The target was a MerR family transcriptional regulator, the heat shock protein HspR from Armatimonadota.

Target sequence: MPHNENEPVYVISVAARLAGLPCWVLRVLDQEGIVVPRRTDSNRRLYSDSDIVTLARVRHLTEERGVNIAGVKVILELEQERVVEQERTESNQQNDLPIPRQD

Starting binder sequence: SEEEDGDDDSEEGRRLLEALNDFPEDAFERIRKIKDLEEKERELEKLKRKLKKILKAVRKRRRLKKVTKLAINVVEYLLLVVREARRREAQ

All structures and outcomes described here came from a computational model, and however plausible, none was verified by measurement.

The first variant changed the binder's glutamate 25 to isoleucine, in helix 2, and was predicted to be deleterious. Glu25 had rested against the target's Trp24 while forming a salt bridge with its Arg27. Isoleucine kept the tryptophan contact but could not pair with the arginine, so a purely hydrophobic side chain seemed a poor match for this partly charged spot.

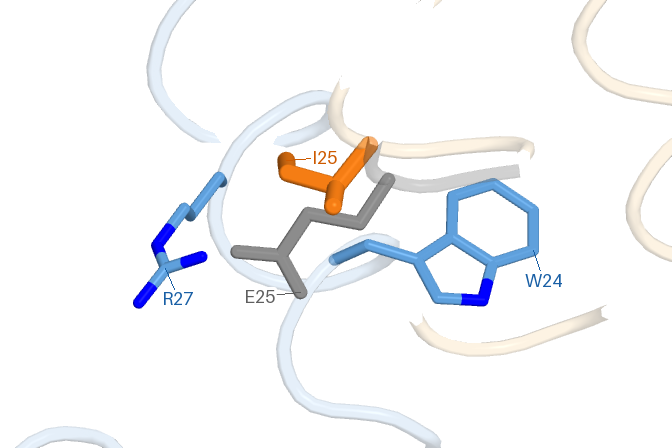
Glutamate 25 to isoleucine beside the target's Trp24 and Arg27, with the old side chain gray, the new one orange and target residues blue. Each close-up shows one of several predicted models, with close polar atoms joined by dashes; only those that persist from model to model count as bonds in the text.

Changing arginine 32 to glutamine together with tyrosine 77 to alanine scored far below the running best, still the starting design. The model could no longer place the binder with confidence. Arg32, in helix 2, had only grazed the target's Gln31, whereas Tyr77, in helix 4, had lain across the target's Glu32, Ile34, Ile69 and Ala70. Losing that ring was the likelier cause, though the pair did not isolate it.

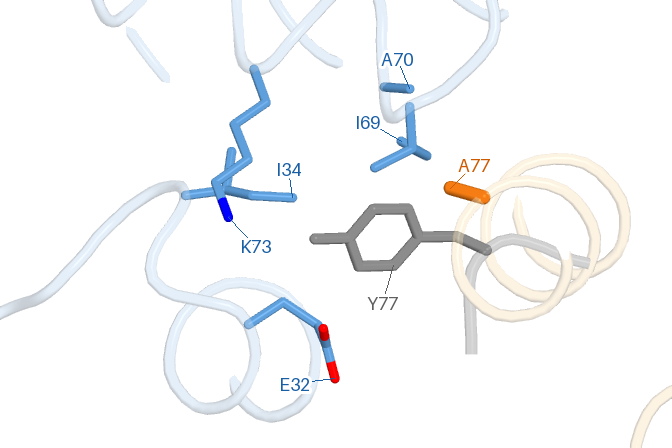
Tyrosine 77 to alanine, with the target's Glu32, Ile34, Ile69, Ala70 and Lys73.

Two substitutions in helix 4, lysine 66 to phenylalanine and leucine 70 to valine, came out behind in the prediction. Phenylalanine still touched the target's Glu63 but gave up the salt bridge that lysine had made with it. Leu70 had reached the target's Val25 and Thr62, and the shorter valine reached only Val25. Either loss could have accounted for the result.

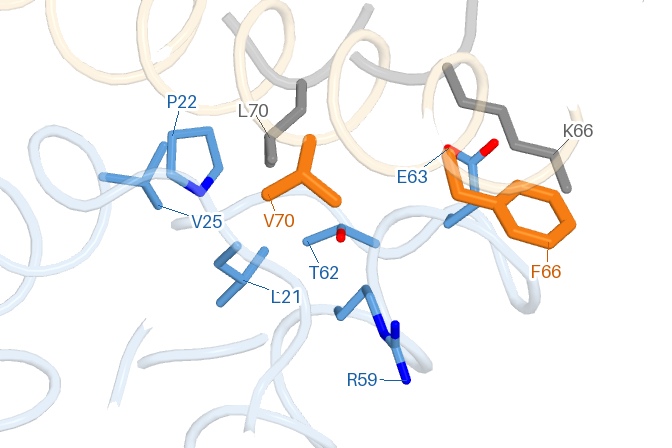
Lysine 66 to phenylalanine and leucine 70 to valine, near the target's Val25, Thr62 and Glu63.

Arginine 32 to threonine, paired with leucine 70 to histidine, was predicted to diminish binding. Threonine, like arginine, only brushed the target's Gln31. His70 abandoned the target's Val25 and Thr62 for its Leu21 and Glu63, hydrogen bonding to the latter, and the binder's Asn73 lost its hydrogen bond to the backbone of the target's Ile69. The new polar contact apparently did not repay the disturbance along helix 4.

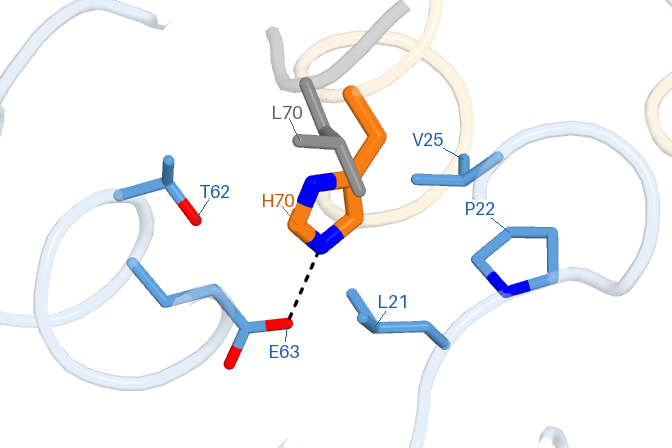
Leucine 70 to histidine among the target's Leu21, Val25, Thr62 and Glu63.

The combination of asparagine 21 to histidine and glutamate 25 to arginine, both in helix 2, was predicted to be neutral and was not kept. His21 lost asparagine's faint contact with the target's Trp24. Arg25 stayed against that ring but had no salt bridge to the target's Arg27. Unless the histidine compensated, the bridge was therefore dispensable, and the earlier isoleucine may have suffered more from being branched and nonpolar than from lacking a negative charge.

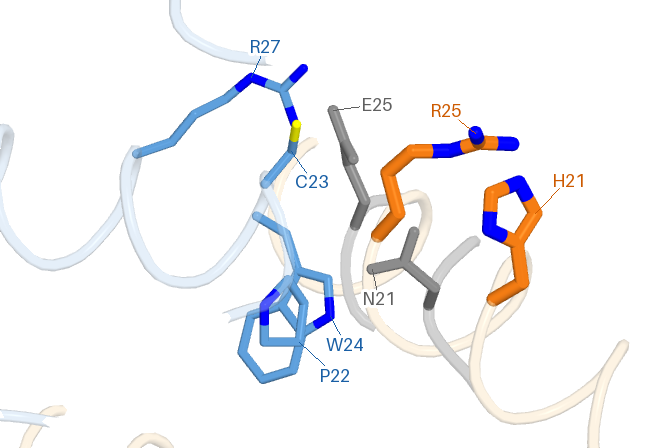
Asparagine 21 to histidine and glutamate 25 to arginine, near the target's Pro22, Trp24 and Arg27.

On its own, tyrosine 77 to histidine came out far behind in the prediction, with no reliable binding arrangement. Histidine is aromatic too, but it is smaller and more polar, and it presumably could not cover the target's Ile34, Ile69 and Ala70 as tyrosine had. Here the damage could be assigned to position 77 alone.

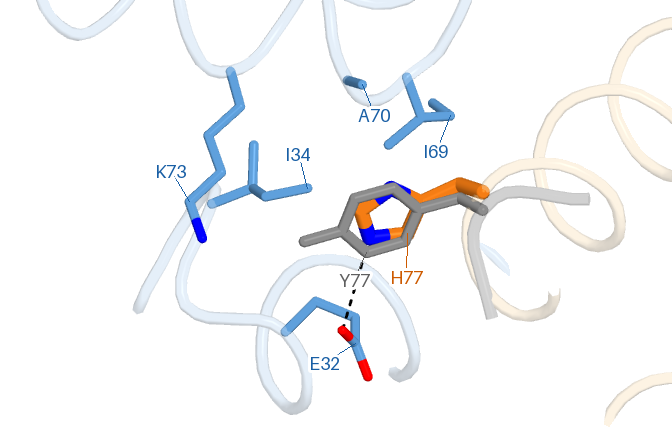
Tyrosine 77 to histidine, with the target's Glu32, Ile34, Ile69, Ala70 and Lys73.

Glutamate 29 to arginine, in helix 2, scored about level with the running best and was left behind. The glutamate had made only glancing contact with the target's Gln31, and the arginine found no lasting partner. Tolerance of a charge reversal suggested a position at the margin of the interface.

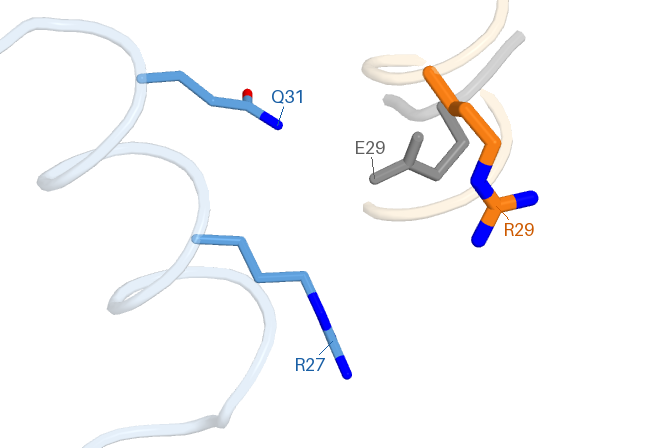
Glutamate 29 to arginine near the target's Arg27 and Gln31.

A variant carrying leucine 20 to methionine and tyrosine 77 to isoleucine was predicted to be strongly harmful. Its position on the target became uncertain. Leu20, in helix 2, had scarcely met the target's Trp24, so suspicion fell mainly on position 77. If that was the cause, hydrophobicity alone was insufficient there, since isoleucine lacks the reach and flat face of tyrosine.

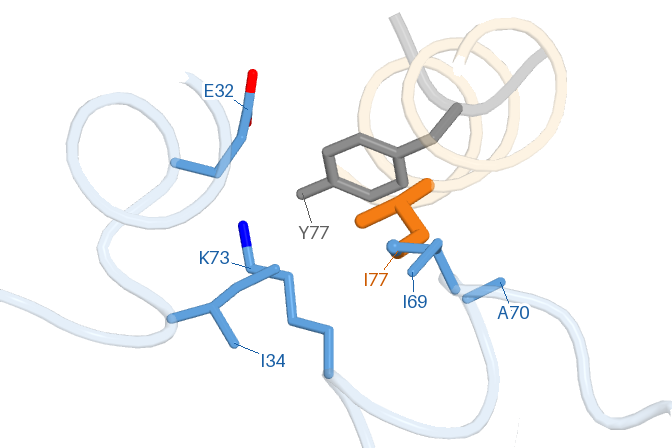
Tyrosine 77 to isoleucine, with the target's Glu32, Ile34, Ile69, Ala70 and Lys73.

Arginine 63 to tyrosine with valine 74 to tryptophan, both in helix 4, scored far below the running best. No dependable complex emerged. The binder's Arg63 had had no consistent contact, but Val74 had nestled among the target's Trp24, Val28 and Ile69. An indole was probably too large for a space that valine already filled.

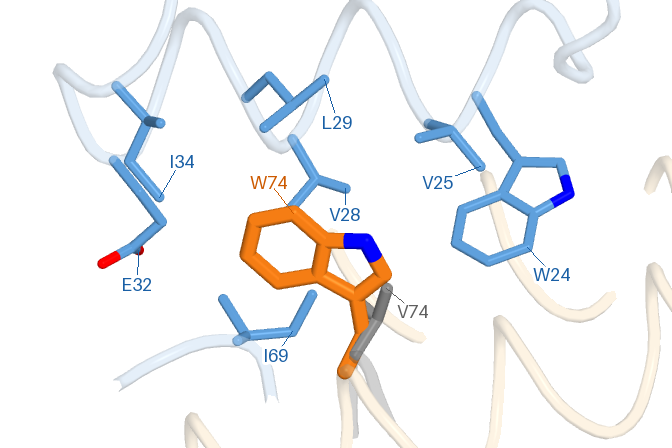
Valine 74 to tryptophan among the target's Trp24, Val25, Val28, Ile34 and Ile69.

Leucine 20 to valine with arginine 32 to histidine was predicted to be beneficial, and this variant became the running best. Val20 gave up leucine's marginal contact with the target's Trp24, while His32 settled against the target's Gln31, which arginine had only skimmed. A compact ring lying against the glutamine was a plausible source of the gain, but neither substitution was tested alone.

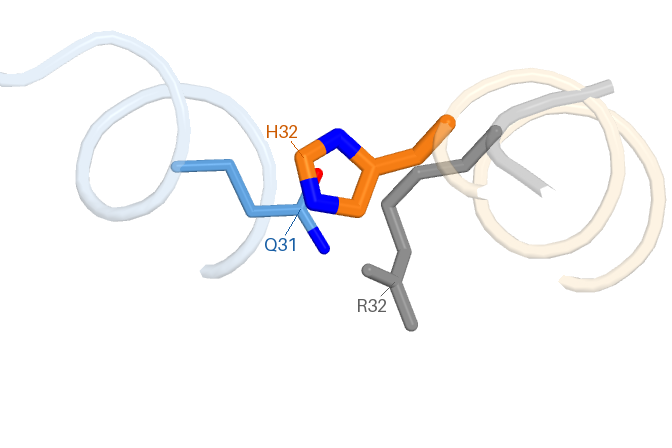
Arginine 32 to histidine beside the target's Gln31.

On this new background, tyrosine 77 to arginine was predicted to diminish binding sharply. The model again failed to settle on a placement. Arginine might in principle have paired with the target's Glu32, but a flexible, charged chain was presumably a poor cover for the nonpolar Ile34, Ile69 and Ala70 alongside it.

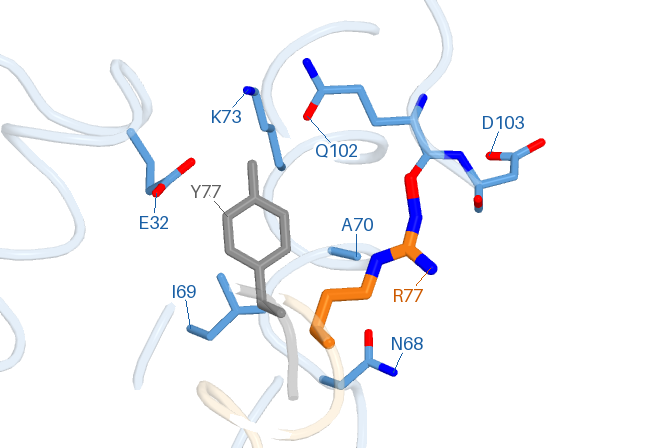
Tyrosine 77 to arginine near the target's Glu32, Ile69, Ala70 and Lys73.

Asparagine 73 to glutamine and valine 74 to alanine, neighbors in helix 4, together came out behind in the prediction. Asn73 had leaned on the target's Asn68 and hydrogen bonded to the backbone of its Ile69. The longer glutamine touched Ile69 but made no such bond. Ala74 lost the target's Val28 and hardly reached its Trp24 and Ile69, suggesting that this site could be underfilled as well as crowded.

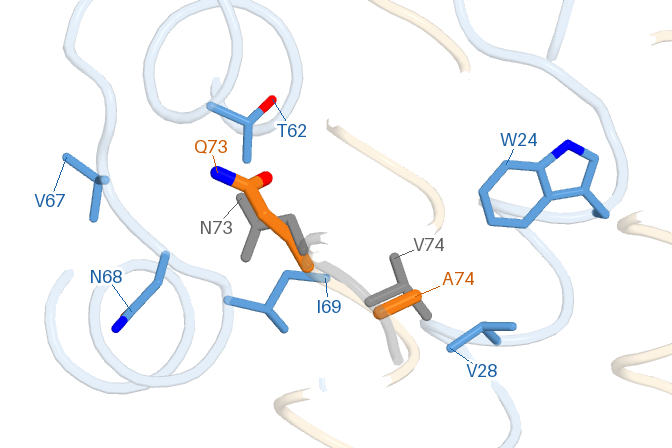
Asparagine 73 to glutamine and valine 74 to alanine, with the target's Trp24, Val28, Asn68 and Ile69.

Changing both glutamate 25 and leucine 78 to serine was predicted to be strongly deleterious. Ser25 kept contact with the target's Trp24 and traded the salt bridge with its Arg27 for a hydrogen bond. In helix 4, Ser78 retained little of leucine's contact with the target's Glu32. Since arginine had been tolerated at position 25, the lost bridge seemed an incomplete explanation. Reduced packing and serine's weak preference for helices may both have contributed.

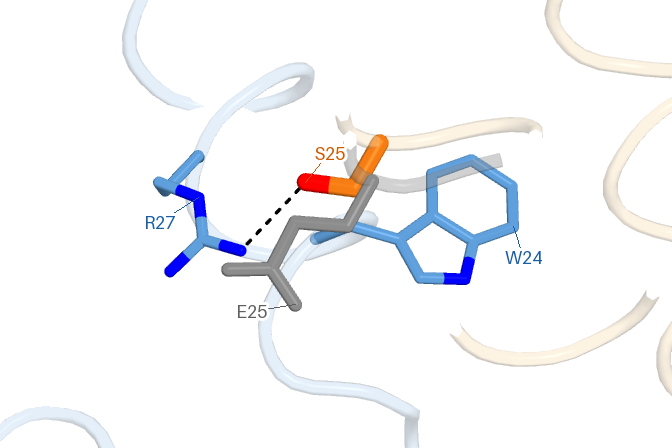
Glutamate 25 to serine beside the target's Trp24 and Arg27.

Phenylalanine 28 to arginine, combined with asparagine 73 to phenylalanine, scored far below the running best. The binder had no trustworthy position on the target. Phe28, in helix 2, had lain against the target's Trp24 and Val28, a nonpolar surface ill suited to a charge. Phenylalanine at 73 was bulkier than asparagine and could not offer its side-chain hydrogen bond to the target's backbone. Either change might have been enough.

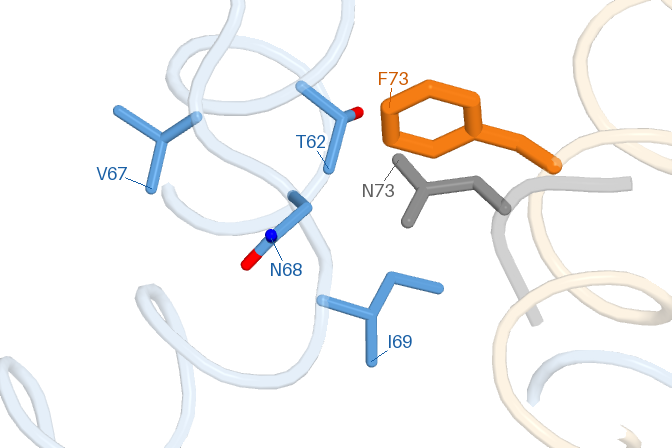
Asparagine 73 to phenylalanine near the target's Thr62, Val67, Asn68 and Ile69.

The single substitution of alanine 71 to tryptophan, in helix 4, was predicted to be very harmful. No convincing complex remained. The alanine's methyl group had sat directly against the target's Trp24, so a large ring there probably prevented the helix from approaching closely enough.

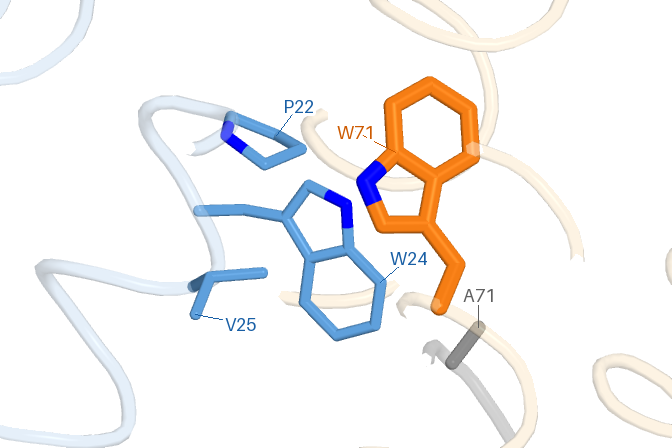
Alanine 71 to tryptophan, with the target's Pro22, Trp24 and Val25.

Histidine 32 to asparagine with asparagine 73 to aspartate was predicted to be harmless but no improvement, and the running best stood. Asn32 hydrogen bonded to the target's Gln31 where histidine had rested against it. Asp73 lost the backbone hydrogen bond and made only light contact with the target's Val67, Asn68 and Ile69. A gain may have offset a loss, or that bond may have mattered less than having a small polar side chain at 73.

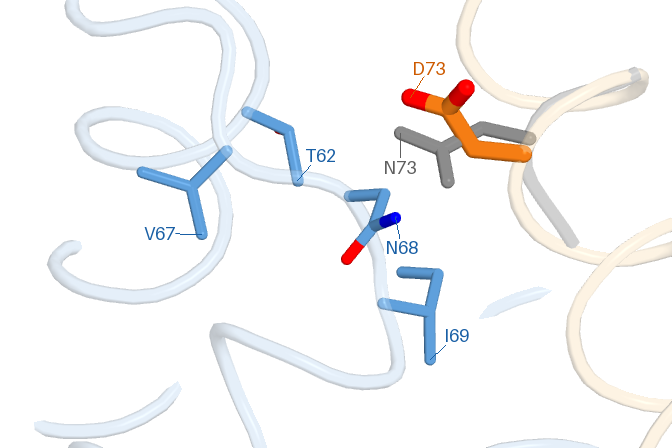
Asparagine 73 to aspartate near the target's Thr62, Val67, Asn68 and Ile69.

Proline 24 to alanine, in helix 2, was predicted to boost binding and became the running best. Alanine lay against the target's Trp24 just as proline had, but the binder's Asn21 now contacted the target's Pro22 and Trp24 and hydrogen bonded to the tryptophan. Proline constrains the backbone and lacks an amide hydrogen, so removing it may have let this stretch of helix adjust and bring Asn21 into place.

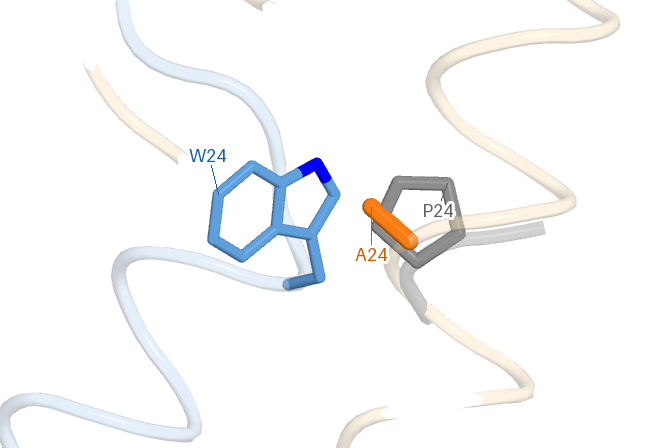
Proline 24 to alanine against the target's Trp24.

That variant was the best overall, carrying leucine 20 to valine, proline 24 to alanine and arginine 32 to histidine. It scored far above the starting design, with a confidently modelled interface.

Final binder sequence: SEEEDGDDDSEEGRRLLEAVNDFAEDAFERIHKIKDLEEKERELEKLKRKLKKILKAVRKRRRLKKVTKLAINVVEYLLLVVREARRREAQ

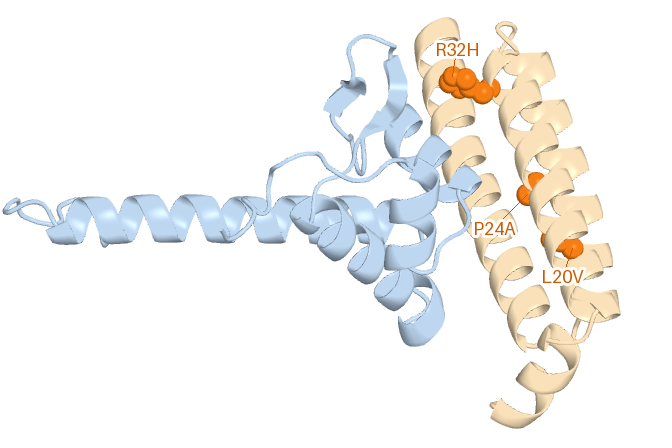
The whole final complex, with the target pale blue, the binder pale orange and side chains that differ from the start shown as orange spheres.

Taken together, the predictions favored a binder that enclosed the target's Trp24 between helices 2 and 4 and covered the nonpolar surface running through Val28 to Ile34 and Ile69. On the binder, the clearest requirements were tyrosine at 77, where every replacement tried left the placement uncertain, and a small side chain at 71. Paired substitutions also pointed to valine at 74 and hydrophobic side chains at Phe28, Leu70 and Leu78. In helix 2, alanine was preferred to proline at 24, with Asn21 then able to hydrogen bond to the target's Trp24.

Around that core, the model favored polar residues in the binder: a long one at 25, lysine at 66 opposite the target's Glu63, a small one at 73 beside the target's Val67 to Ile69 backbone, and probably histidine or asparagine at 32 facing the target's Gln31. Binder position 29 tolerated either charge. The changes to avoid, on these predictions, were bulky rings at 71 and probably at 73 and 74, shortened side chains at 70, 74 and 78, and charges placed against the target's nonpolar patches.